Scientist: The target is the GTP pyrophosphokinase ywaC from Eubacteriales: MLELLKKFPDDQRSGFHAVQYICSRIKLPESMMEKLKRKALPETLESALCEVHDAVGVRVICSFADDVFRVEKWLKSQENYELVKEKDYISYPKPNGYRGIHLILRGMTGKTAGTYVEIQLRTIAMDFWASLEHQLKYKKEIGHAAMMSGELKQCADDIASVDLSMQTIRDIIEAEE

The starting design is a 77-residue minibinder: GAEEMVEEFVARFKEKQLKEVEKLPEAEREAARKQAEEIEELFLSIYREAKNYPGYTVYLDEASEDGGLVISFPFNQ

Where do they meet?

Colleague: The binder's second strand pairs with a target strand, with L69, I71 and F73 making backbone hydrogen bonds to target I26, S24 and I22. Binder F9 and F13, in helix 1, rest on target I26, while I39, L42 and F43, in helix 2, gather around target V56. All the structures and binding effects here are computed estimates that only experiments could confirm.

Scientist: What does I71R do in the binder's second strand, where the backbone pairs with target S24?

Colleague: It is predicted to be strongly deleterious, so the starting design remains the running best. No reliable bound arrangement emerges. Arginine could make the same backbone bonds, so its long, charged side chain is probably hard to accommodate.

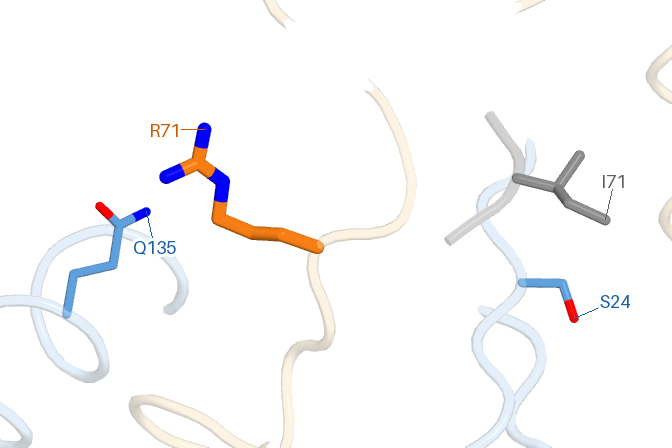
I71R laid onto the earlier pose, with the old side chain gray, the new one orange, and target S24 and Q135 blue. Dashes in these pictures mark polar contacts in a single prediction; the text counts only contacts that most of the models share.

Scientist: And A36I, in helix 2? That alanine has no consistent contact with the target.

Colleague: This swap is expected to enhance affinity, and it joins the running best. Isoleucine makes no consistent contact either, but binder Q17 gains a hydrogen bond to the backbone of target E30, while binder K16 trades its salt bridge with E30 for packing. The larger side chain may act indirectly, adjusting how the helices sit.

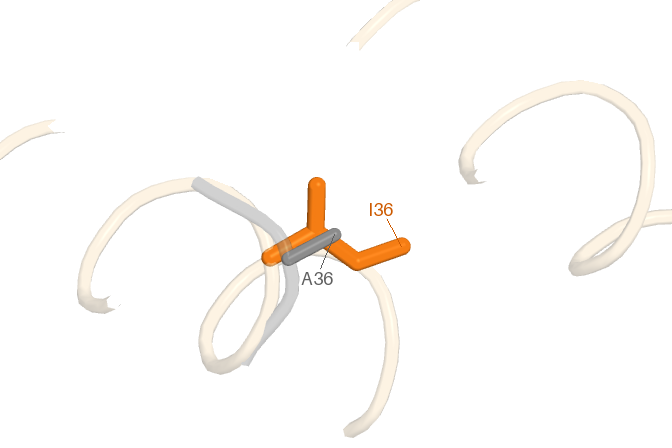
A36I, with no target residue near enough to draw.

Scientist: The binder's terminal Q77 hydrogen-bonds to the backbone of target L5 and leans on K6. What about Q77K?

Colleague: That variant is expected to be a weaker binder, so glutamine stays. Lysine only grazes target K6 and H17. Losing the hydrogen bond and bringing a positive charge near K6 could both contribute.

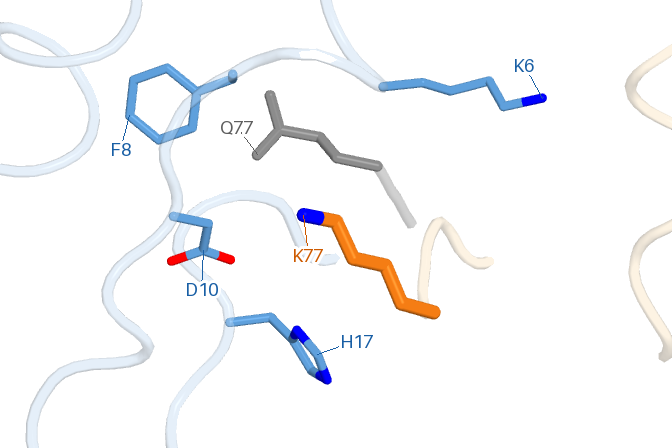
Q77K, with the old binder laid onto the new pose, near target K6, F8, D10 and H17.

Scientist: Binder K16, in helix 1, lies against target P29, E30 and S31. How does K16A fare?

Colleague: It is predicted to be neutral, and the running best is unchanged. Alanine keeps only the P29 contact, while binder E20 and V21 pick up target L45. The lysine's extra reach apparently adds little, or is offset elsewhere.

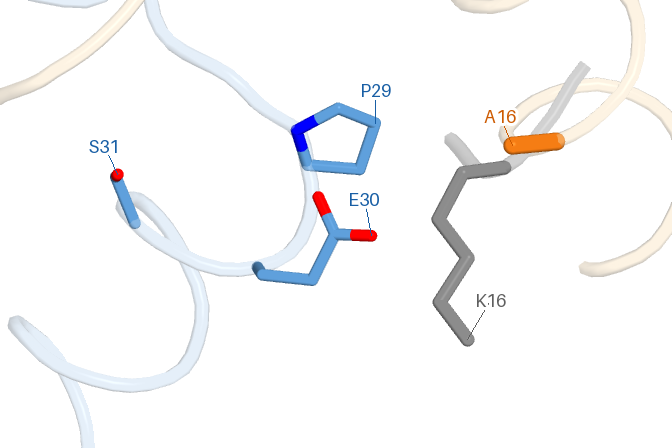
K16A beside target P29, E30 and S31.

Scientist: In the same helix, F13 touches target I26, P29 and A55. What happens with F13R?

Colleague: The swap is expected to reduce affinity sharply and is dropped. The binder has no dependable placement on the target. Those neighbors are nonpolar, so they probably offer a charged group nothing in return for shedding its water.

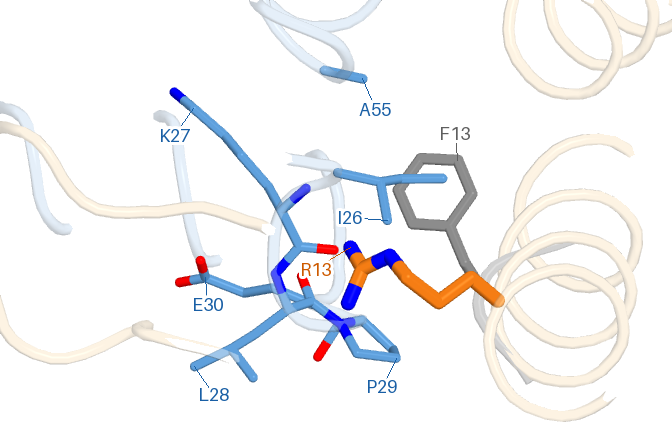
F13R laid onto the earlier pose, near target I26, P29 and A55.

Scientist: And F13W, replacing that same phenylalanine?

Colleague: This variant is expected to be a stronger binder and becomes the running best, with A36I retained. Tryptophan keeps target I26, P29 and A55 and also reaches V52, while binder L24 meets target L45. The broader ring likely covers this hydrophobic patch more fully.

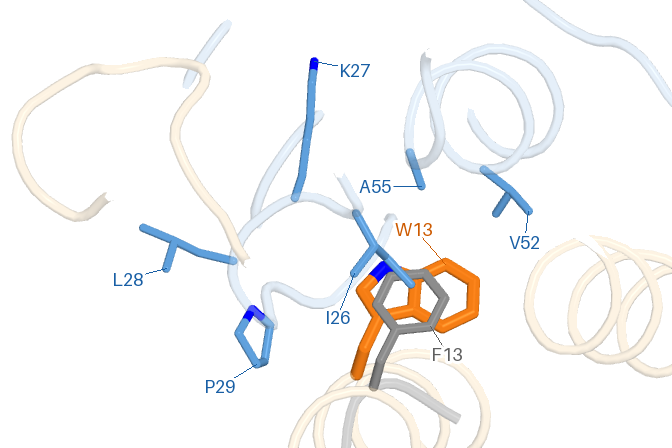
F13W among target I26, P29, V52 and A55.

Scientist: Binder K16 still touches target P29, E30 and S31. What does K16V do?

Colleague: Affinity is expected to stay about the same, and lysine is kept. Like alanine, valine contacts just P29, suggesting that a small nonpolar side chain is enough here.

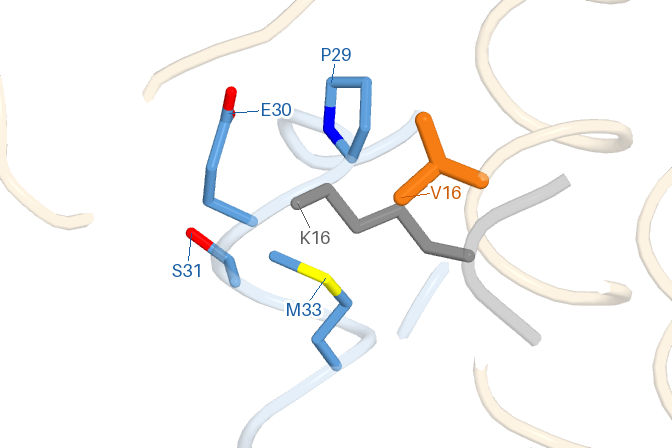
K16V beside target P29, E30, S31 and M33.

Scientist: What if that lysine becomes aspartate, K16D?

Colleague: That is predicted to be deleterious and is not carried forward. Aspartate also touches only target P29, so lost reach alone cannot explain it. Its negative charge may repel target E30, and aspartate also tends to destabilize helices.

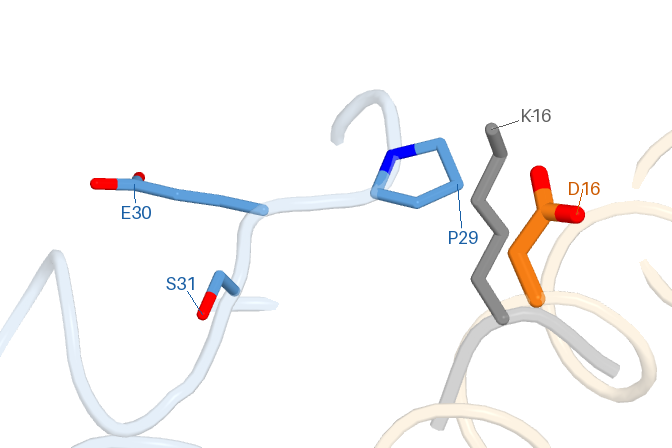
K16D beside target P29, E30 and S31.

Scientist: Binder F43, in helix 2, sits against target S24, R25, I26 and V56. How does the F43L trial go?

Colleague: The variant is expected to be a much weaker binder, so phenylalanine stays. No convincing complex is predicted. Leucine is still hydrophobic, which suggests that this spot needs the size or flat shape of the ring.

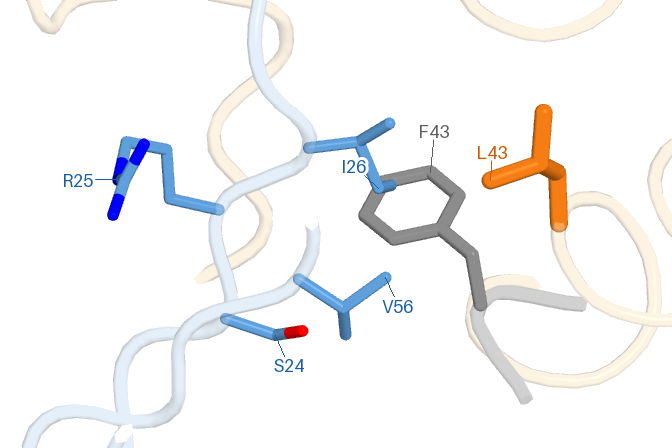
F43L with target S24, R25, I26 and V56.

Scientist: In the binder's second strand, L69 pairs its backbone with target I26. What about L69R?

Colleague: It is predicted to be strongly deleterious and is set aside. The bound position is too uncertain to read contacts from. As at position 71, a charged side chain may disrupt the nonpolar packing that holds the strand in place.

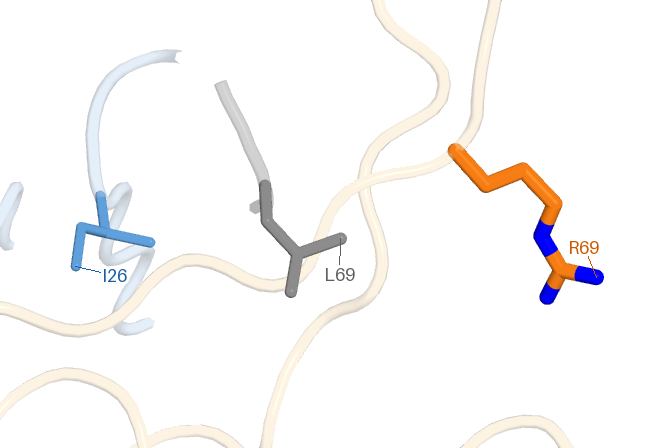
L69R laid onto the earlier pose beside target I26.

Scientist: Binder E38, in helix 2, hydrogen-bonds to target T115. What comes of E38A?

Colleague: It is predicted to be beneficial, and joins A36I and F13W in the running best. Alanine gives up that bond and nestles against target T112. Elsewhere, binder W13 gains a hydrogen bond to the backbone of target K27, and binder K16 regains its salt bridge with target E30, though some helix 1 packing is lost. A small, helix-favoring residue may let the binder settle better, outweighing a hydrogen bond that water could also supply.

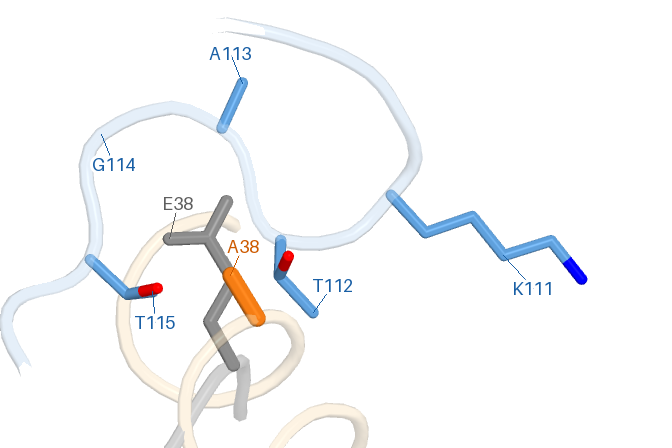
E38A near target K111, T112, A113 and T115.

Scientist: Nearby, binder Q35 rests on target L49. And Q35I?

Colleague: That swap is expected to reduce affinity, so glutamine remains. Isoleucine still touches L49, but binder E20, V21 and I36 all lose target L45. Its branched shape may shift the helices, costing more than the packing gained on target P29, M32 and M33.

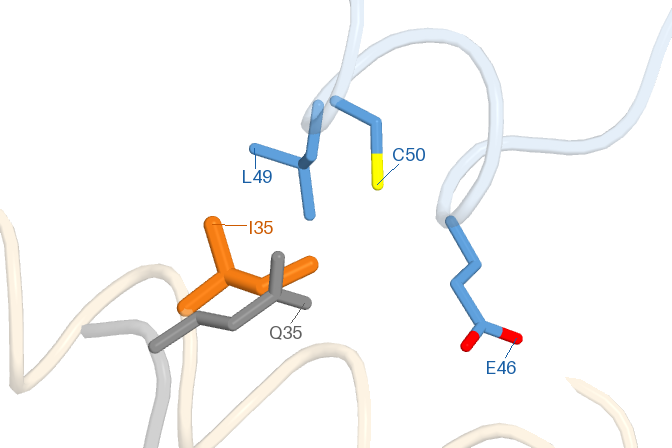
Q35I near target E46, L49 and C50.

Scientist: Returning to binder L69, paired with target I26, what does L69T do?

Colleague: It is expected to reduce affinity greatly, and leucine stays. The backbone bond to I26 survives, so that contact doesn't explain the result. Since arginine and threonine both fare badly, leucine's nonpolar bulk probably matters, perhaps by supporting the binder's own fold.

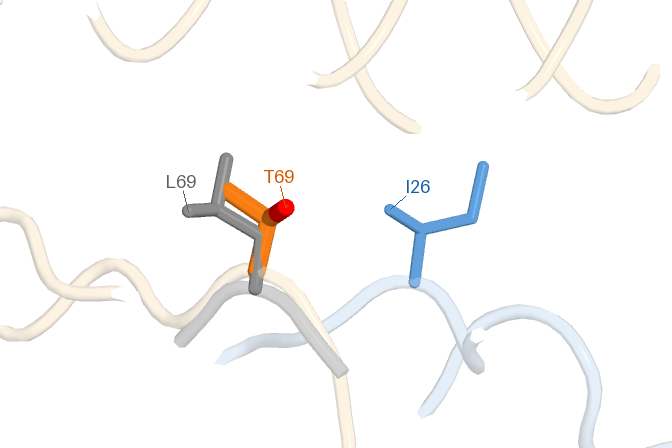
L69T beside target I26.

Scientist: Binder E49, in helix 2, touches target L2 and forms a salt bridge with K6. What about E49V?

Colleague: This variant is expected to be a weaker binder and is not kept. Valine holds on to L2 but loses K6, and binder L42 slips off target T112. The missing charge pair is the likely cause.

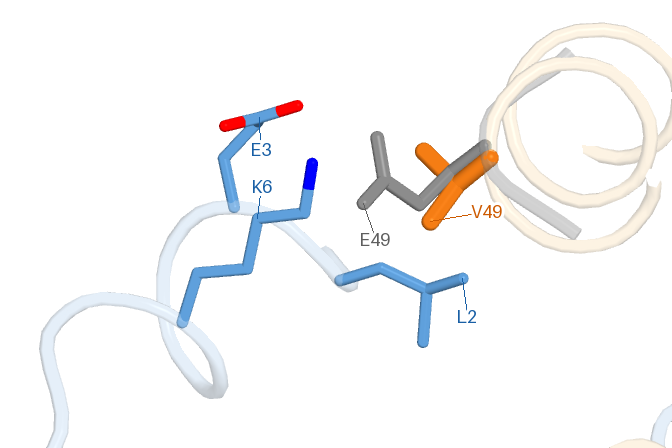
E49V near target L2, E3 and K6.

Scientist: Binder V70, in the second strand, lies against target R25. How does V70S fare?

Colleague: It is predicted to be neutral, leaving the running best as it is. Serine only brushes target C23, S24 and R25, while binder E62 and S64 gain contacts with target L28 and Y138. The valine's packing seems dispensable, or those gains make up for it.

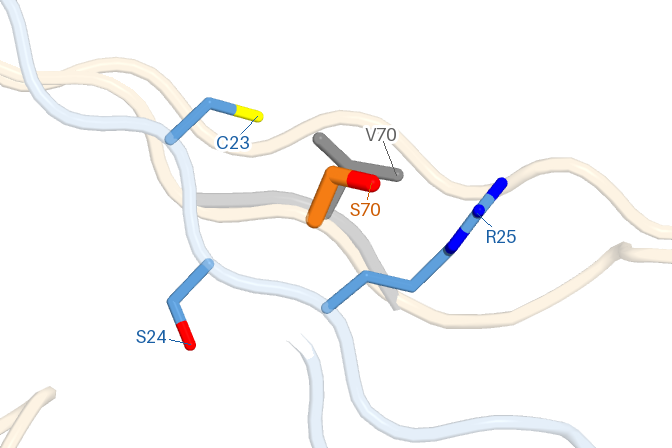
V70S beside target C23, S24 and R25.

Scientist: Which design is best overall?

Colleague: The one carrying A36I, F13W and E38A, which is expected to be a much stronger binder than the start: GAEEMVEEFVARWKEKQLKEVEKLPEAEREAARKQIEAIEELFLSIYREAKNYPGYTVYLDEASEDGGLVISFPFNQ

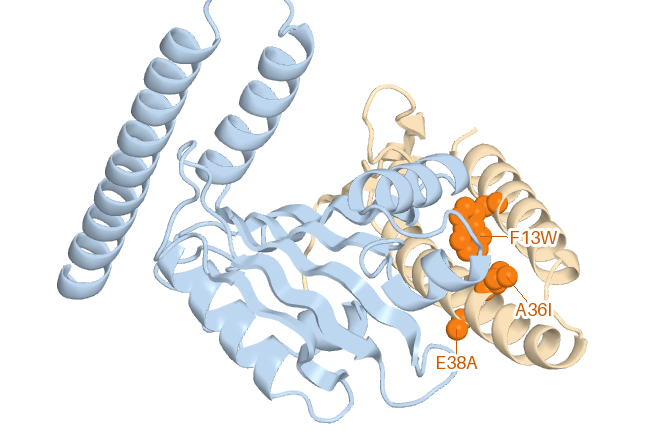
The whole final complex, with the target pale blue, the binder pale orange, and the side chains changed by A36I, F13W and E38A as orange spheres.

Scientist: So what does this target want from a binder?

Colleague: The predictions favor a strand paired along target I22 to I26, with nonpolar L69 and I71 retained on the binder, and aromatic rings over the patch around target I26 and V56. Tryptophan is preferred at binder position 13 and phenylalanine at 43. In helix 2, they favor isoleucine at 36, a small alanine at 38 and glutamine at 35. At the edge, they favor binder E49 pairing with target K6, and binder Q77 hydrogen-bonding to the nearby target backbone.

Binder positions 16 and 70 are more forgiving, although aspartate at 16, near target E30, is disfavored. The largest predicted penalties, and the swaps most worth avoiding, come from arginine at binder positions 13, 69 or 71, threonine at 69, and replacing the ring at 43 with leucine.